# Side-chain swaps in a nanobody against a DsbA-family protein

Target, a putative DsbA family dithiol-disulfide isomerase from Betaproteobacteria: MVTNLKIDVVSDIACPWCAVGIGNLMQAIDALGIREKINLEFQPFELNPSMPVGGQDAIEHLTQKYGMDEAQVKANQANIRARAKTAGYDFHPEGRKRVYNTFNCHRLLYWALLEKGSGAQHQLKHQLLKAYFEDASDMDEINTLLNAVDRAGLDRVAAREIIQSNQYVDEVKALEREYTQAGISAVPAVIFNNQSLISGAQSVESYQNAIEKILSDSAHSS

Starting nanobody: QVQLVETGGGLVQAGGSLRLSCAASGNISGSFYMGWYRQAPGKQRELVAAIIIDDETKYADSVQGRFTISRDNAKNAVYLQMNSLTPEDTAVYFCNALFDGGESEPRVQNYWGQGTQVTVSS

Computed backbone of the complex, before any changes:
Amino acid sequence: MVTNLKIDVVSDIACPWCAVGIGNLMQAIDALGIREKINLEFQPFELNPSMPVGGQDAIEHLTQKYGMDEAQVKANQANIRARAKTAGYDFHPEGRKRVYNTFNCHRLLYWALLEKGSGAQHQLKHQLLKAYFEDASDMDEINTLLNAVDRAGLDRVAAREIIQSNQYVDEVKALEREYTQAGISAVPAVIFNNQSLISGAQSVESYQNAIEKILSDSAHSS
Amino acid sequence: QVQLVETGGGLVQAGGSLRLSCAASGNISGSFYMGWYRQAPGKQRELVAAIIIDDETKYADSVQGRFTISRDNAKNAVYLQMNSLTPEDTAVYFCNALFDGGESEPRVQNYWGQGTQVTVSS
Repeated sequence: MVTNLKIDVVSDIACPWCAVGIGNLMQAIDALGIREKINLEFQPFELNPSMPVGGQDAIEHLTQKYGMDEAQVKANQANIRARAKTAGYDFHPEGRKRVYNTFNCHRLLYWALLEKGSGAQHQLKHQLLKAYFEDASDMDEINTLLNAVDRAGLDRVAAREIIQSNQYVDEVKALEREYTQAGISAVPAVIFNNQSLISGAQSVESYQNAIEKILSDSAHSS
Repeated sequence: QVQLVETGGGLVQAGGSLRLSCAASGNISGSFYMGWYRQAPGKQRELVAAIIIDDETKYADSVQGRFTISRDNAKNAVYLQMNSLTPEDTAVYFCNALFDGGESEPRVQNYWGQGTQVTVSS
């Protein structure tokens, strides 16, 4: 009676709600005692695909993108930080200084999945989120990415070669197009068994209920 | 959704006091930002006072020590106590509230009231 559940988490490193959603999803999986039944993979999405080298000031970016003033942006960041803490991420109290391009992060995540599997990919995703949101690091700096690779237990030398080459550029772009064409326009997006989509960061309880329903529906359909 | 309605404006002499109230049609306990803004004729709307997460308050320099923002979740209301008023405080005062309406990047629910006139005569 073991049923494997395939989970694809479409997300971006620049997305603080992705950190919240991922943390809550993993807590839900653990609460249900089904970690060994899960095949979870991270899929690429870029919130800011046109972000130039050097990035953009975070307050400027958020005020321009969302039509909020600086006080509203800072209050929203504090709200998200509180939510992220319960999800297992201790965001930097001063917040991020800049928003960066995330394409190289997705190339590394693709590589980690291909070469070492979903567990290694998850560790790298976790370390990249920590580097950006907890450490407020410069994600355009290659050593920031290589340090995250090291912390995930992956090969720093191989990662440098990937970043300095065109490896996985076409593969990541193709995946980004696939999810955009499938109608994914906001992250995080959690896809169960290639069929059921849950958009946005859900509570632990909401993820638990969704997983239970999917497992129940699968049992009835068989 | 939430509707915000300001009351308590009016005409007051310099040195006087007013208390503005912002009544919400829905539960404000989930709001992570509530603010009072004002707009004088010919000027841009400016933040006057805000109450944010953990009930921390912030004030514009021009009103520090004279104005106090507070919230009453049981009454679904936000207040602005305005003391030692001067003619420079004459403006339309607007209530603002932000709710966490999105689980994705980003859908903040941003509500504004219609405004209440405060006129301070010399």

Residues are numbered sequentially along each chain, not by an antibody scheme. All structures and outcomes here are computed predictions that no experiment has checked.

The site has two parts. The nanobody's CDR1, CDR2 and framework meet a helical face running from target Ala71 to Arg83, while CDR3 reaches toward target Cys15, Pro16, Trp17, Tyr66 and the loops carrying Val187 and Ala201. Each round alters the best design so far, called the reference, and is compared with it.

## Round 1: Phe32Leu

Binder Phe32, in CDR1, rests on target Ala75, Asn76 and Asn79. With leucine, the design ranks far lower and the swap is dropped. No reliable binding pose emerges, perhaps because a branched chain cannot replace a flat ring against this helix.

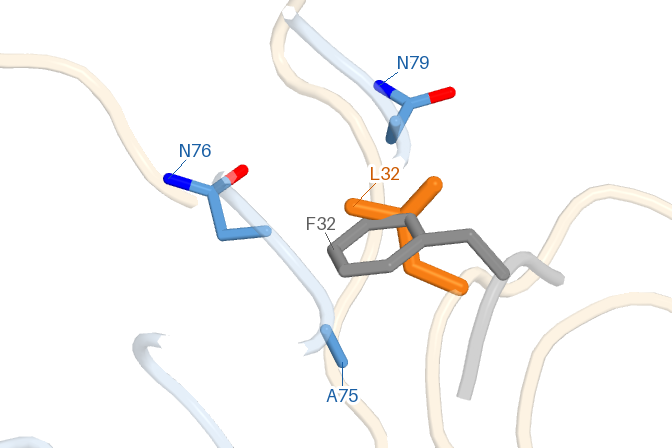
Phe32Leu beside target Ala75, Asn76 and Asn79, with the old side chain gray, the new one orange and target residues blue. Dashes in these pictures mark polar contacts in a single prediction; a bond that most other predictions lack is treated as absent in the text.

## Round 2: Tyr33Asn

Neighboring Tyr33 lies against target Ala71, Gln72 and Ala75. The variant ranks far lower and is discarded. Its placement on the target is uncertain, and a short, polar amide is probably a poor cover for two alanine methyl groups.

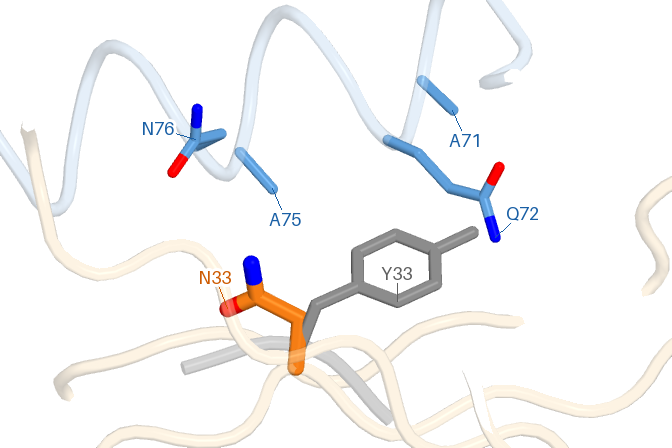
Tyr33Asn laid onto the earlier pose, with target Ala71, Gln72, Ala75 and Asn76.

## Round 3: Tyr33Phe

This swap removes only the hydroxyl from the ring lying on target Ala71, Gln72 and Ala75. It ranks higher and becomes the reference. Phe33 keeps all three contacts, and binder Ile53 in CDR2 gains one with target Asn79. The hydroxyl had no apparent hydrogen-bond partner on the target, so removing it may lower the cost of burying the ring.

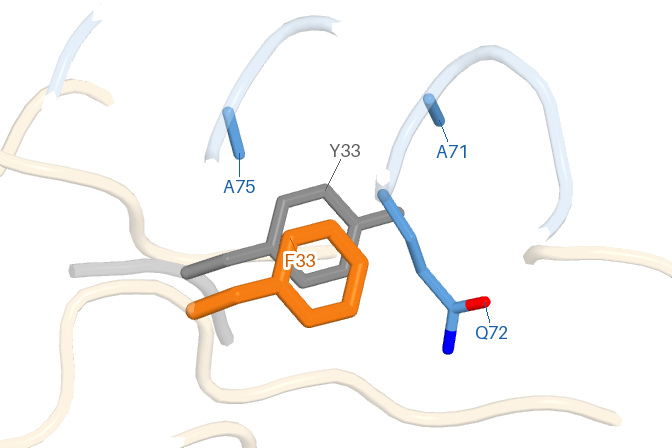
Tyr33Phe with target Ala71, Gln72 and Ala75.

## Round 4: Asp100Leu

In CDR3, Asp100 touches target Trp17, hydrogen-bonds to Asn79 and forms a salt bridge with Arg83. Leucine leaves the ranking about level, and the reference stands. Only the Trp17 contact survives, suggesting that the polar links add little or that nonpolar packing offsets their loss.

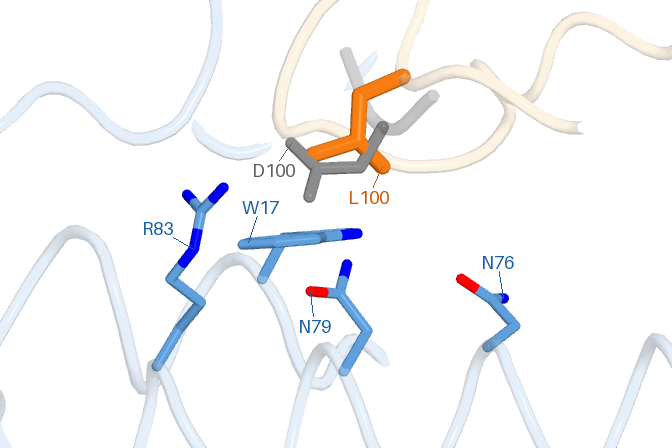
Asp100Leu with target Trp17, Asn76, Asn79 and Arg83.

## Round 5: Phe33Tyr + Arg107Ala

Phe33 covers target Ala71, Gln72 and Ala75, whereas Arg107 in CDR3 only grazes target Ala186. The pair ranks lower and is not kept. Tyr33 meets the same residues, Ala107 brushes target Trp17, and binder Ile53 loses target Ala78. The decline agrees with round 3's preference for phenylalanine, although Arg107Ala may also contribute.

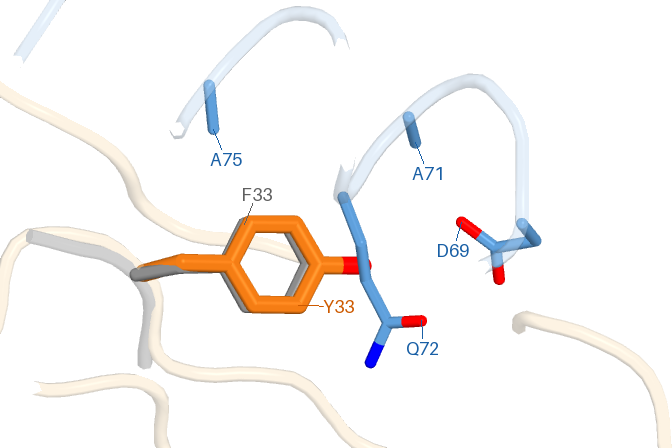
Phe33Tyr with target Asp69, Ala71, Gln72 and Ala75.

## Round 6: Ser104Met

Binder Ser104 sits against target Cys15 and hydrogen-bonds to the Trp17 backbone, while its own backbone bonds to target Tyr66 and Val187. The ranking hardly moves, so serine stays. Met104 finds no stable partner and the pose shifts. Binder Glu103 and Arg107 reach target Gln202 and Trp17, as Glu105 and Pro106 leave target Leu47 and Tyr66. The loop seems able to trade one set of contacts for another.

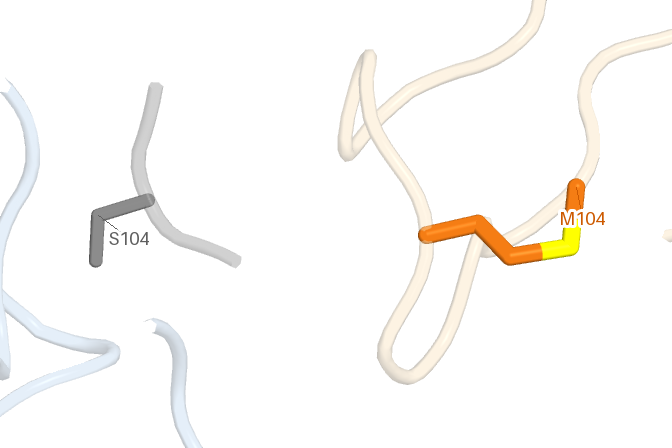
Ser104Met, with the old binder laid onto the new pose and no target residue close enough to draw.

## Round 7: Asp100Gly + Glu103Val

Asp100 engages target Trp17, Asn79 and Arg83, and Glu103 hydrogen-bonds to target Ser199 and touches Gly200. Together the swaps rank about the same as the reference, which is retained. In a shifted pose, Gly100 skims target Asn79 and Val103 meets target Gln202 and Ser203. The backbone of binder Gly101 now bonds to target Asn79, possibly replacing the aspartate's link.

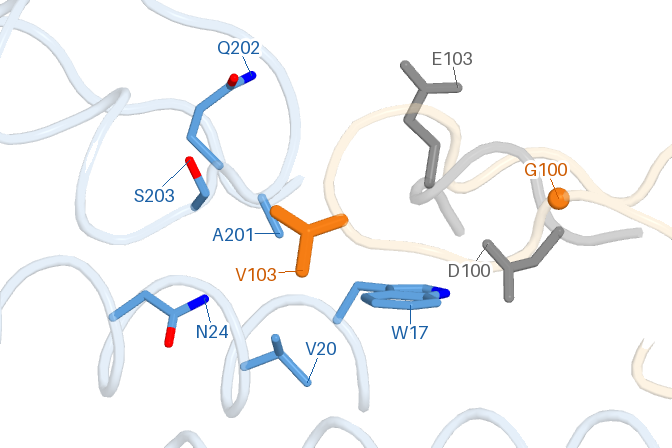
Asp100Gly + Glu103Val, with the old binder laid onto the new pose, near target Trp17, Val20, Asn24, Ala201, Gln202 and Ser203.

## Round 8: Phe33Val

Valine replaces the ring that spans target Ala71, Gln72 and Ala75. The result ranks far lower, and phenylalanine remains. Val33 touches target Ala75 and Asn79, while binder Phe32 loses all three of its helix contacts. A few gains elsewhere do not compensate. Nonpolar character alone seems insufficient, and the ring may also help seat its neighbor.

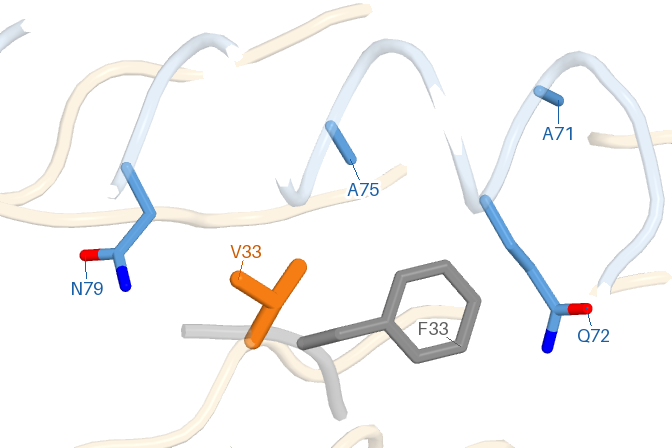
Phe33Val with target Ala71, Gln72, Ala75 and Asn79.

## Round 9: Phe32Thr + Gly102Ala

Phe32 contacts target Ala75, Asn76 and Asn79, and Gly102 in CDR3 makes a backbone-to-backbone hydrogen bond with target Ala201. This combination ranks lower and is set aside. Thr32 retains only Asn79, and Ala102 lightly touches target Gly200 and Ala201. Binder Asp100 exchanges its links to target Asn79 and Arg83 for a hydrogen bond to Trp17. Losing the ring is a plausible cause, given round 1, but neither swap is tested alone.

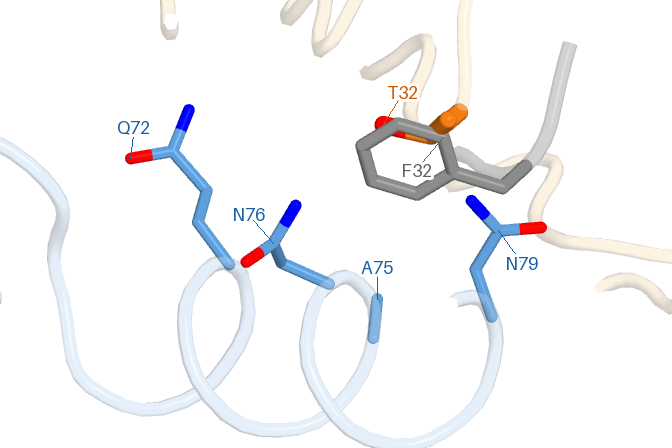
Phe32Thr with target Gln72, Ala75, Asn76 and Asn79.

## Round 10: Gly102Leu

Gly102, bonded through its backbone to target Ala201, now receives a branched side chain. The ranking is essentially unchanged, as is the reference. Leu102 nestles among target Trp17, Arg83, Ala201 and Ser203. There is evidently room, but the lost backbone bond and binder Glu105's departure from target Leu47 may cancel the added packing.

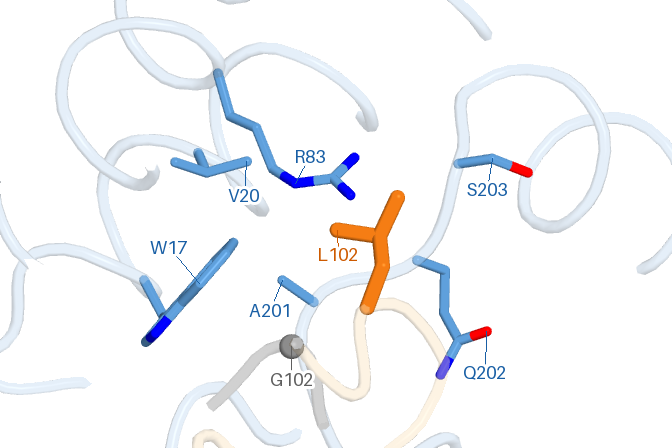
Gly102Leu with target Trp17, Val20, Arg83, Ala201, Gln202 and Ser203.

## Round 11: Gly102Phe

The same glycine beside target Ala201 becomes aromatic. This design ranks higher and takes over as the reference. Phe102 reaches leucine's four partners plus target Gln202. The pose shifts, letting binder Glu103 touch Gln202 and hydrogen-bond to target Ser203, though Glu105 and Pro106 lose target Leu47 and Tyr66. A broad ring may suit the flat tryptophan and arginine groups better than leucine does.

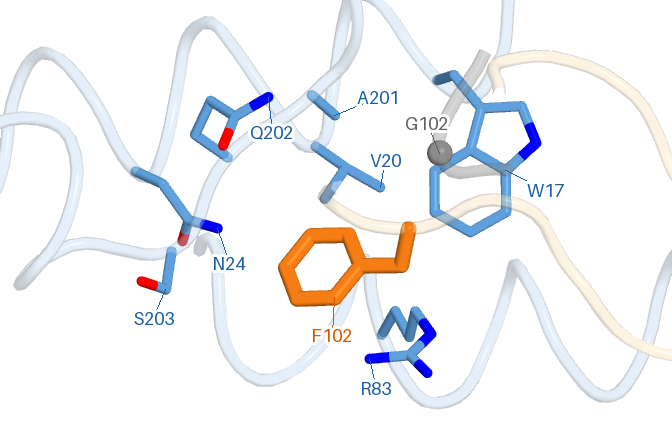
Gly102Phe with target Trp17, Val20, Asn24, Arg83, Ala201, Gln202 and Ser203.

## Round 12: Asp100Asn + Pro106Asp

Asp100 still contacts target Trp17, Asn79 and Arg83, while Pro106 now rests on target Ala186. The double swap ranks higher and is carried forward. Asn100 keeps Trp17 and Asn79 but gives up the salt bridge. In another change of pose, Asp106 lies against target Pro16, Leu62 and Tyr66, bonds through its backbone to Asn76, and forms a salt bridge with Arg96. Binder Ser104 bonds to the target Val187 backbone, and Phe102 leaves target Trp17. The new charge pair may anchor the loop, though the two swaps cannot be credited separately.

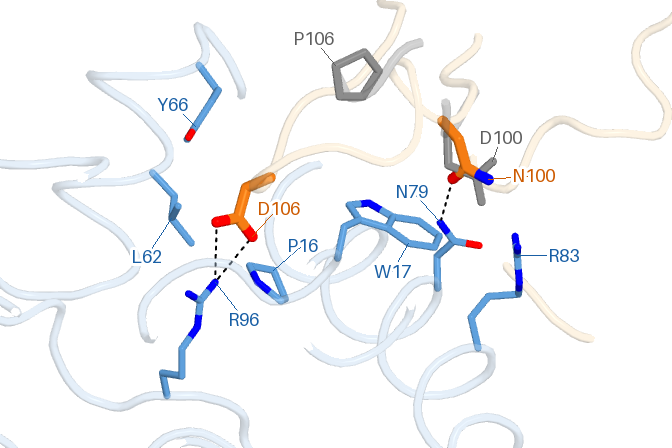
Asp100Asn + Pro106Asp, with the old binder laid onto the new pose, near target Pro16, Trp17, Leu62, Tyr66, Asn79, Arg83 and Arg96.

## Round 13: Asp106Ser

Asp106 pairs with target Arg96 and touches Pro16, Leu62, Tyr66 and Asn76. Serine ranks far lower, so aspartate is kept. Ser106 has no lasting target contact, binder Glu103 loses target Trp17 and Ala201, and Ser104 loses its bond to target Val187. This arrangement of CDR3 appears to depend on the carboxylate.

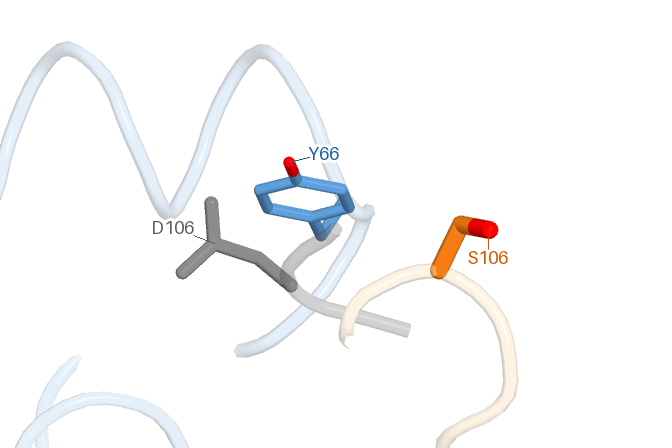
Asp106Ser, with the old binder laid onto the new pose, near target Tyr66.

## Round 14: Glu103Ser

Binder Glu103 lies on target Trp17 and Ala201, sharing a backbone hydrogen bond with the latter. The variant ranks about level and is not adopted. Ser103 makes only glancing contacts, but binder Phe102 takes over both Trp17 and the Ala201 bond. These gains may offset the losses, which include binder Glu105's bond to target Val187.

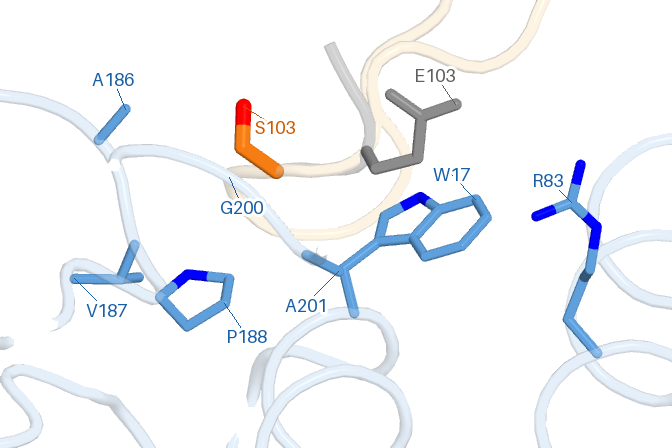
Glu103Ser with target Trp17, Arg83, Ala186, Val187, Pro188, Gly200 and Ala201.

## The resulting design and the target's preferences

The best design is that of round 12, carrying Tyr33Phe, Asp100Asn, Gly102Phe and Pro106Asp. It ranks far higher than the start, and its interface is predicted with confidence.

Final nanobody: QVQLVETGGGLVQAGGSLRLSCAASGNISGSFFMGWYRQAPGKQRELVAAIIIDDETKYADSVQGRFTISRDNAKNAVYLQMNSLTPEDTAVYFCNALFNGFESEDRVQNYWGQGTQVTVSS

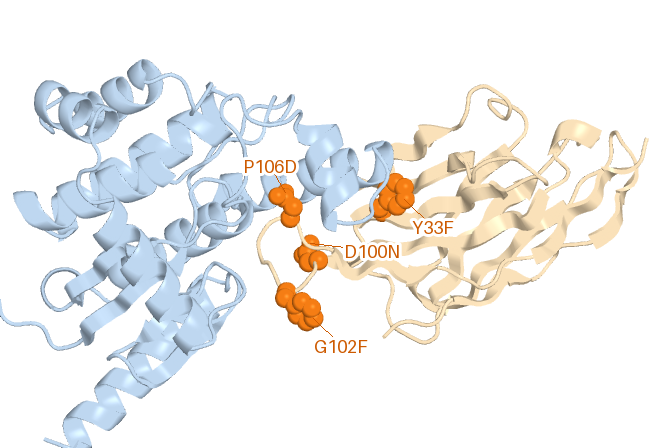
The whole final complex, with the target pale blue, the binder pale orange and side chains that differ from the start as orange spheres.

On the target helix from Ala71 to Asn79, the predictions favor phenylalanine at binder positions 32 and 33. Around them, binder Tyr37 and Asn96 hydrogen-bond to target Asp69 and Gln72, and Ile53 rests on target Ala78 and Asn79, although these three binder positions are never varied.

In CDR3, the predictions favor aspartate at 106, facing target Arg96, in a design with asparagine at 100. Binder residues 103 to 105 hydrogen-bond to the target backbone at Ala201 and Val187. Phenylalanine at 102 is preferred to glycine when introduced, but it makes no firm contact in the final pose, so its role there is uncertain. Positions 100, 103 and 104 tolerate the swaps tried, and a salt bridge to target Arg83 appears dispensable.

The changes the predictions most clearly disfavor are replacing either CDR1 ring with a smaller, nonaromatic side chain and removing the carboxylate at 106 once the loop has settled around it.